Student: What surface does this minibinder cover on its target, a spermine/spermidine acetyltransferase from Bacillota?

The target is MVELKKITWENFNECLSLDVTENQQNFIDSNVYALAQAYVAATNDKFPPIAYAVYNDQTVVGIVILVHKYAKDNKFYHENCYEVVSFMIGRQYQGKGYGKEAFARVIDLIKTFPEGKAKAICLSYDPKNDTARRLYASYGFTETGMINDIGEVVAKLPINK

The starting binder is MAYYKQLLSRFSDSPLAVAAIREAYDEYIAANGGEDNLSDEEEDELKQILKKVARRYFWENQQ

Co-folded model of the target and the binder:
Amino acid sequence: MVELKKITWENFNECLSLDVTENQQNFIDSNVYALAQAYVAATNDKFPPIAYAVYNDQTVVGIVILVHKYAKDNKFYHENCYEVVSFMIGRQYQGKGYGKEAFARVIDLIKTFPEGKAKAICLSYDPKNDTARRLYASYGFTETGMINDIGEVVAKLPINK
Amino acid sequence: MAYYKQLLSRFSDSPLAVAAIREAYDEYIAANGGEDNLSDEEEDELKQILKKVARRYFWENQQ
């Protein structure tokens, strides 16, 4: 059973140890860097991140990092949203459906509005990352037509209907 | 390279980001015989390098 759990002293080394494939490293920073950056954001920015370990049963298989943004603080949208800023499944756990199950749990979590109400889930991916494009389209994300500051395609999933 | 110029423009309010992006560009160009000699594969590799560097400042730049 796939679930999202808090990152704790007991599991953070497992979280840090997960890697993606060499090809995916072109699109995704290491978990060490992603979590360190989340710490900096939490202590310096207006919209602190929320980080979770992705479990399958008793095993950490991935991480996800979310940020709640209000419309006034969002360069790319005119509505409140949760942005998925990092989402990865470790290379040894890929191809088992865990990414699909994990993202369903992310949607469930966001619908509880843990950091405030929002009307959409937002994310971006490299235009050459066809795996990501197909995955998010399968959840109902649509590309907005916008390109963000690092040249990634912006996609959105409404959550209030 | 158009992507490099776009990044410098988009991150212009972050001197640390601009410096990091410029350093990565200069290092790659020096190692690969100059900007005029890059193959399509090398330009794509450079784009991914610059994007990874810029992503580290992207969180800050969204404000």
């Amino acid at each position: 059973m796939v679930e999202l759990k808090k990152i704790t002293w007991e599991n953070f080394n497992e979280c840090l140890s997960l890697d993606v494939t060499e090809n995916q490293q072109n699109f995704i920073d290491s978990n060490v860097y992603a979590l360190a950056q989340a710490y900096v954001a939490a202590t310096n920015d207006k919209f602190p991140p929320i980080a979770y370990a992705v479990y399958n049963d008793q095993t950490v298989v991935g991480i996800v990092i979310l940020v709640h943004k209000y419309a006034k603080d969002n360069k790319f949208y005119h509505e409140n949203c949760y942005e998925v800023v990092s989402f990865m499944i470790g290379r040894q756990y890929q191809g088992k459906g865990y990414g699909k199950e994990a993202f369903a749990r992310v949607i469930d979590l966001i619908k509880t509005f843990p950091e405030g109400k929002a009307k959409a889930i937002c994310l971006s991916y490299d235009p050459k990352n066809d795996t990501a494009r197909r995955l998010y389209a399968s959840y109902g994300f649509t590309e907005t037509g916008m390109i963000n500051d690092i040249g990634e395609v912006v996609a959105k999933l409404p959550i209030n209907k | 390279m158009a992507y490099y110029k776009q990044l410098l423009s988009r991150f212009s309010d972050s001197p640390l980001a601009v410096a990091a992006i410029r350093e990565a560009y200069d290092e790659y160009i020096a190692a690969n015989g100059g900007e005029d000699n890059l193959s399509d594969e090398e330009e794509d590799e450079l784009k991914q390098i610059l994007k990874k560097v810029a992503r580290r400042y992207f969180w800050e730049n969204q404000q």

Tutor: It covers a hydrophobic patch and neighbouring acidic loops, mostly with its third helix. All structures and binding outcomes here are predictions, with no measured affinities behind them.

Student: Take binder changes Q48L+R56P+W59L. Q48 grazes the target, R56 pairs with target D29, and W59 rests on target A41, P49, I65, V67 and V85.

Tutor: Computed binding goes down, and no reliable pose emerges. Proline probably disrupts the helix, while leucine offers the patch less surface than tryptophan.

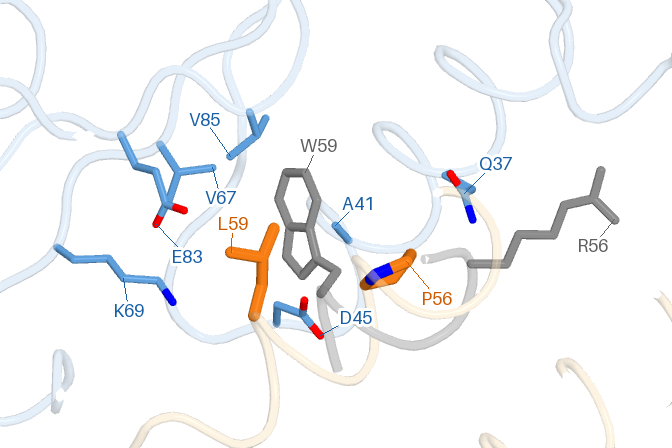
W59L and R56P near target Q37, A41 and V85, with old side chains gray, new ones orange and target residues blue. The close-ups each come from a single predicted structure, whose polar contacts are dashed; the text counts only contacts that most of the models share.

Student: What about Q6M+Q48L+F58Y? Q6 has no steady partner, Q48 skims target N26 and F27, and F58 lies against target N148, D149 and I150.

Tutor: This is predicted to stabilize the complex and becomes the parent sequence. M6 reaches target G151, L48 settles against N26 and F27, and Y58 keeps the same neighbours. The added packing may explain the gain.

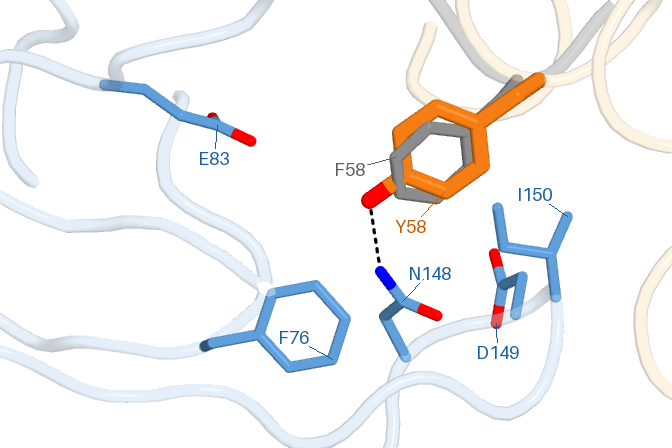
F58Y beside target N148, D149 and I150.

Student: And L48H+R56Y+Q63R? L48 touches target N26 and F27, R56 holds D29, Y33 and Q37, and Q63 hydrogen-bonds to D45.

Tutor: The modelled interaction gets weaker. H48 bonds to the target backbone and R63 pairs with D45, but Y56 only brushes Y33 and Q37. Losing arginine's contacts may outweigh the additions.

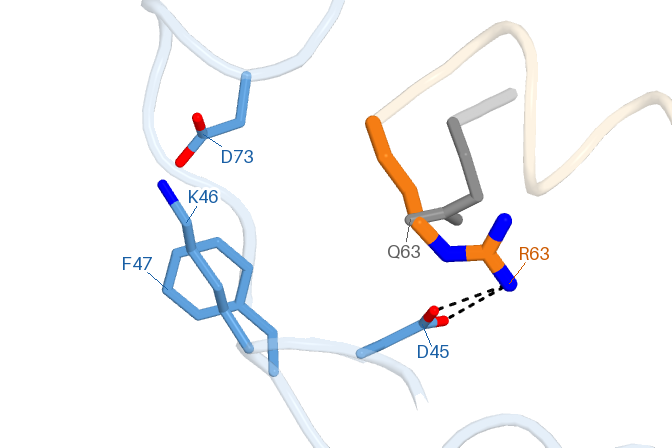
Q63R near target D45 and F47.

Student: How does R10N+K47R+N61K fare? R10 forms a salt bridge with target D149, K47 sits near positively charged K128, and N61 hydrogen-bonds to D149.

Tutor: Computed binding rises sharply, making this the parent sequence. N10 bonds to the backbone of target D149, K61 takes over the salt bridge, and R47 pairs with D126. The positive charges seem better placed, though no change is isolated.

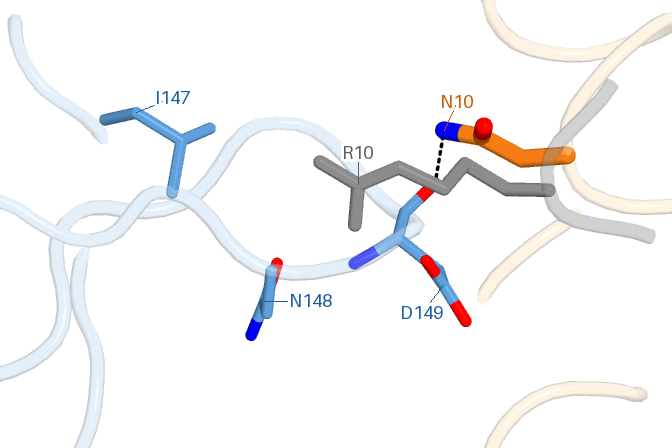
R10N beside target N148 and D149.

Student: Suppose we make N10R+L48Q+K61N. N10 and K61 both hold target D149, and L48 leans on F27.

Tutor: The modelled interaction gets much weaker. R10 regains its salt bridge, N61 hydrogen-bonds to target D149, and Q48 bonds to D126. R47 remains, so at least one of the replaced residues apparently matters too.

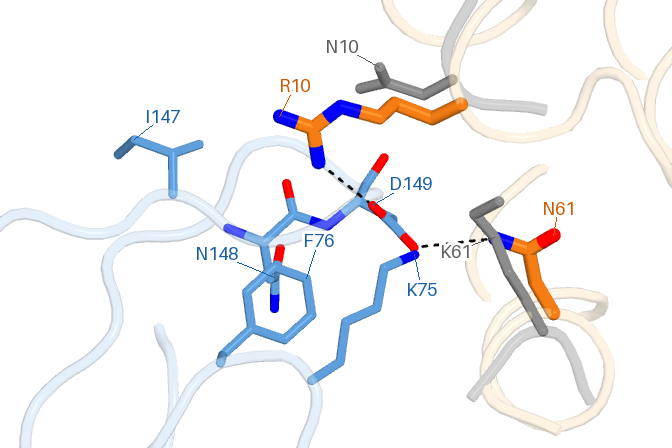
N10R and K61N around target D149.

Student: What of Y3F+R47I+R56M? Y3 bonds to the backbone of target I150, R47 pairs with D126, and R56 with D29.

Tutor: It is predicted to destabilize the complex greatly. F3 lacks the bonding hydroxyl, I47 has no lasting contact, and M56 keeps target Y33 and Q37 but loses D29. Binder R55 picks up D29, which seemingly cannot offset these polar losses.

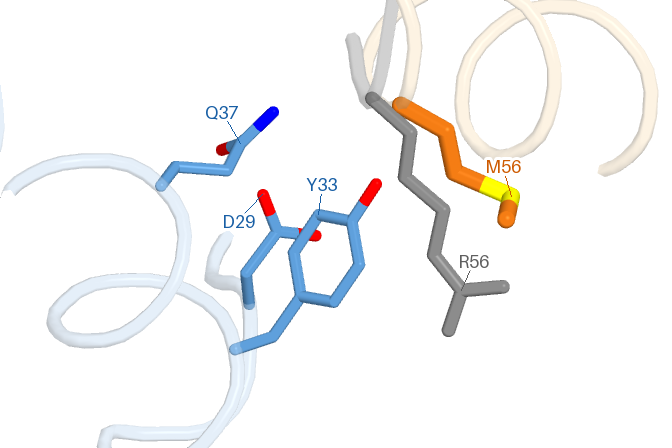
R56M near target D29, Y33 and Q37.

Student: Consider R47Y+R56F+Q62E. The arginines pair with target D126 and D29, while Q62 only skirts K69 and F76.

Tutor: Computed binding falls. Y47 hydrogen-bonds to target D126, F56 makes little contact, and E62 touches K69 and F76 but approaches D149. Lost charge pairs and acid beside acid are plausible costs.

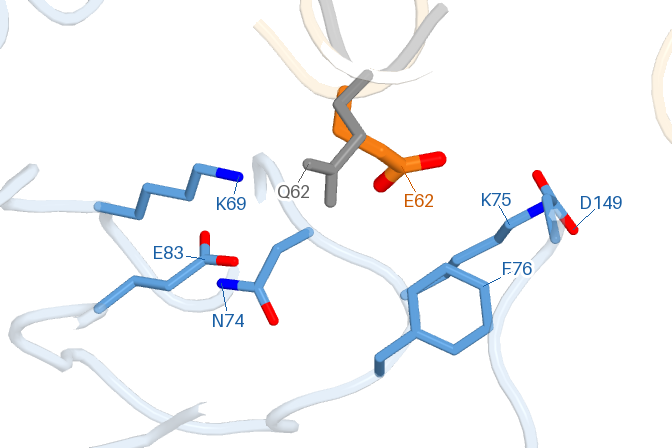
Q62E near target K69, F76 and D149.

Student: What happens with Y3Q+K51N? Both old residues rest on target I150, and K51 bridges D126 and E152.

Tutor: Predicted binding drops steeply. Both replacements bond to the backbone of target I150, but their packing and the salt bridges are gone. Hydrogen bonds alone seem a poor substitute.

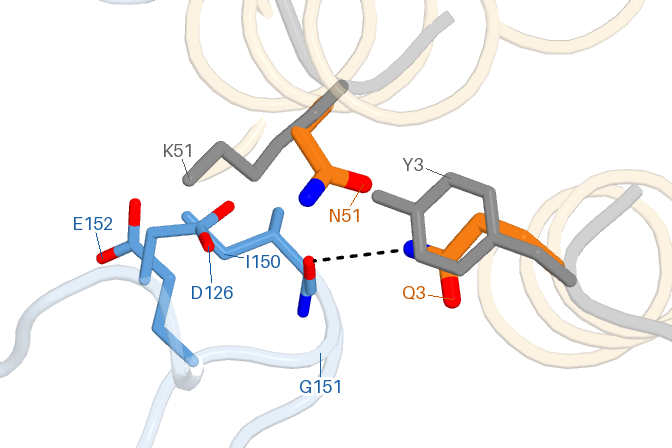
K51N and Y3Q near target D126, I150 and E152.

Student: And L48Q+R56P+W59Q? L48 touches target F27, R56 pairs with D29, and W59 covers the hydrophobic patch.

Tutor: The modelled interaction weakens greatly, leaving no dependable pose. Proline cannot donate a helical backbone hydrogen bond, and polar glutamine probably suits the patch poorly.

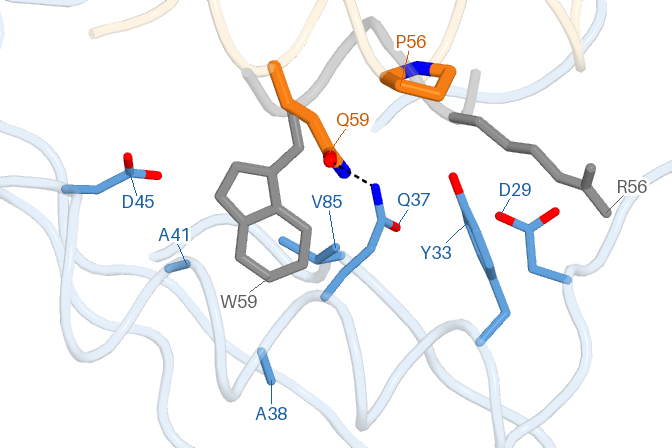
W59Q and R56P near target D29, A41 and V85.

Student: How about L7E+K61F? L7 lightly touches target D149 and I150, and K61 pairs with D149.

Tutor: Computed binding goes far down, and the binder's placement becomes uncertain. Adding an acid near target D149 while removing its positive partner could explain that.

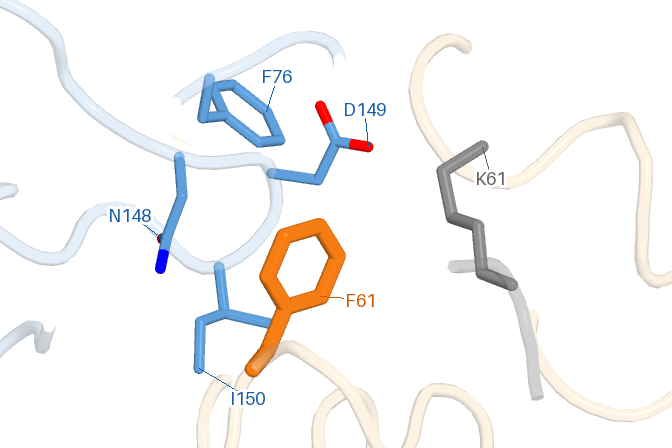
K61F near target D149, with the variant laid onto the parent's pose.

Student: Take S12K+D44E. S12 has no steady target contact, and D44 pairs with target K128.

Tutor: The modelled interaction gets stronger, so this is now the parent sequence. K12 finds no partner and E44 keeps the same salt bridge, so the contacts don't explain the gain.

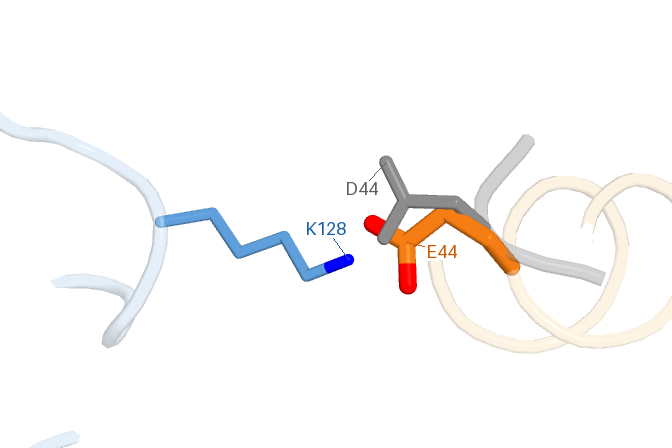
D44E beside target K128.

Student: What does Y3W+R47L+R55I do? Y3 bonds to target I150, R47 pairs with D126, and R55 lies on I150 while pairing with E152.

Tutor: It is predicted to destabilize the complex severely, with no trustworthy pose. Hydrophobic replacements probably leave the target's acids short of partners.

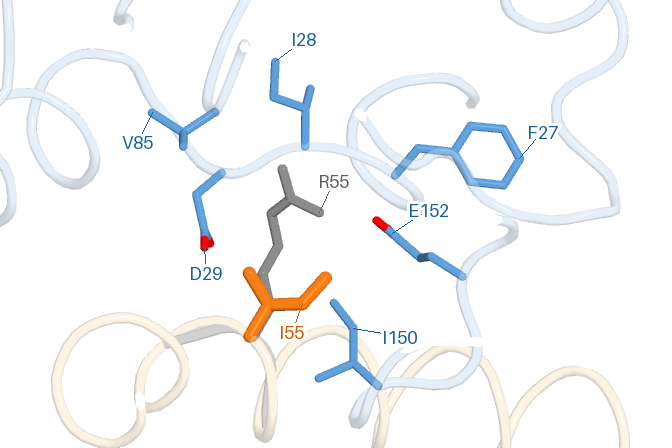
R55I near target I150 and E152, with the variant overlaid on the parent's pose.

Student: And Y28F+E43A+E60K? None of these binder residues steadily touches the target.

Tutor: Computed binding is essentially unchanged, and the parent sequence stays. The replacements make no steady contact either, which likely explains the tolerance.

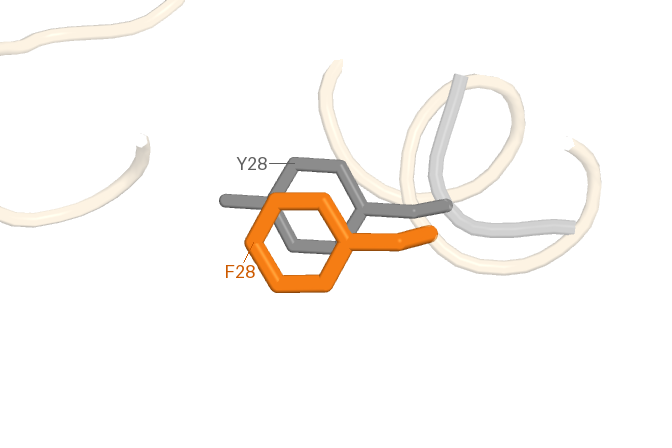
Y28F, with no target residue close enough to draw.

Student: What about K51Y+R55W? Both old residues touch target I150 and pair with E152, and K51 also reaches D126.

Tutor: The modelled interaction is far weaker, and the pose is unresolved. Bulky, neutral rings cannot replace the salt bridges and may crowd the site.

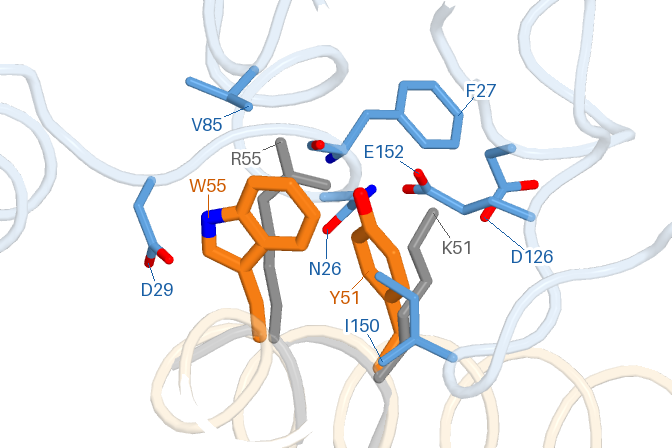
R55W and K51Y near target D126, I150 and E152, with the variant placed on the parent's pose.

Student: Consider F11L+K52Q+Q62K. F11 rests against target D149 and I150, K52 grazes D29, and Q62 skims K69 and E83.

Tutor: Predicted binding declines. Q52 bonds to target D29, and K62 pairs with E83 but sits near K69. L11 hardly reaches the loop and binder Y3 loses its packing on I150, so a looser fit may be responsible.

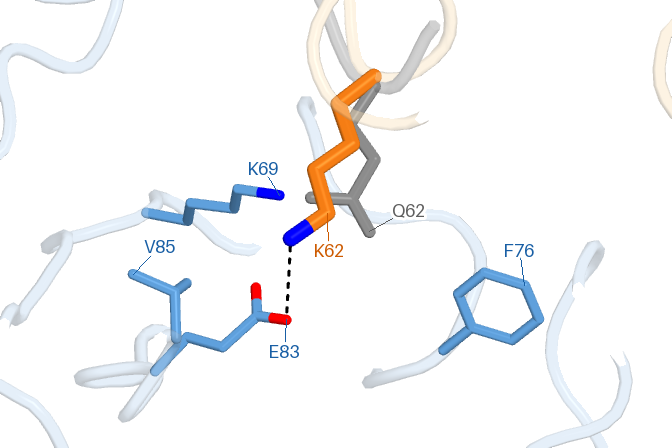
Q62K near target K69 and E83.

Student: How does N10H+L48W+Q62L compare? N10 bonds to the backbone of target D149, L48 touches N26, and Q62 makes only glancing contacts.

Tutor: Computed binding falls a long way. H10 still bonds to target D149, L62 makes a backbone bond to K69, and W48 spreads over N26, F27, D126 and K128. Binder Y3 again loses its packing, perhaps because tryptophan shifts the fit.

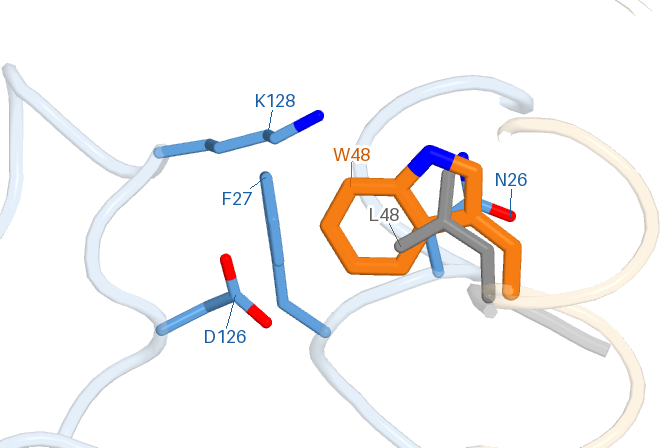
L48W among target N26, F27, D126 and K128.

Student: And D26N+W59L? Binder D26 has no steady partner, while W59 spans target Q37, A38, A41, P49, V67 and V85.

Tutor: The modelled interaction gets weaker. Binder N26 stays out of contact and L59 keeps only target Q37, so the uncovered patch is the likely cause. A pose survives here, which implicates proline in the earlier loss of pose with W59L.

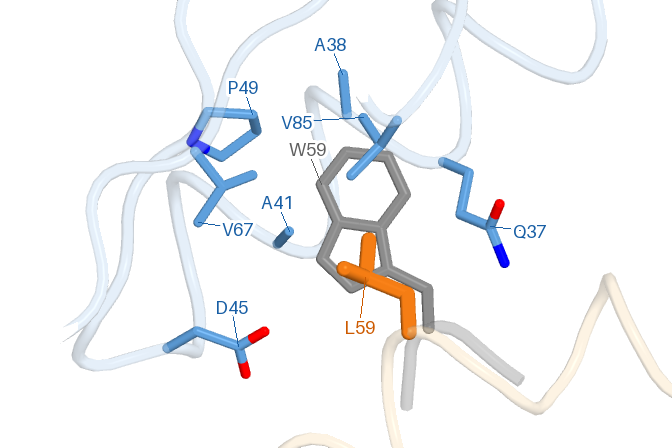
W59L near target Q37, A41, V67 and V85.

Student: Which design is best overall?

Tutor: The parent sequence reached with S12K+D44E, whose predicted binding is far stronger than the starting binder's and whose modelled interface is confident.

Its sequence is MAYYKMLLSNFKDSPLAVAAIREAYDEYIAANGGEDNLSDEEEEELRLILKKVARRYYWEKQQ

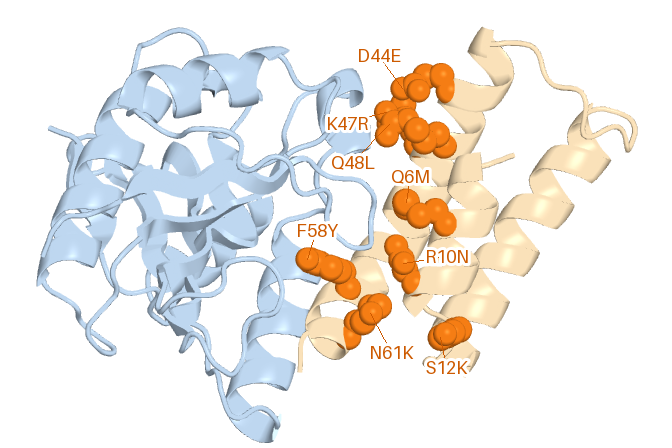
The final complex, with the target pale blue, the binder pale orange and side chains changed from the start as orange spheres.

Student: So what does this target want from a binder?

Tutor: Most changes come in groups, so individual roles are inferred. The predictions favor a large aromatic, W59, on the hydrophobic patch, and long positive side chains facing the target's acids: R47 at D126, K51 at D126 and E152, R55 at E152, R56 at D29 and K61 at D149. An acid, E44, complements target K128.

They also favor binder Y3, M6, N10, F11 and Y58 around the target loop from N148 to G151, combining packing with hydrogen bonds, and a medium-sized hydrophobic residue at binder position 48. They disfavor proline in the third helix, neutralizing those positive residues, shrinking W59, and adding acids near target D149.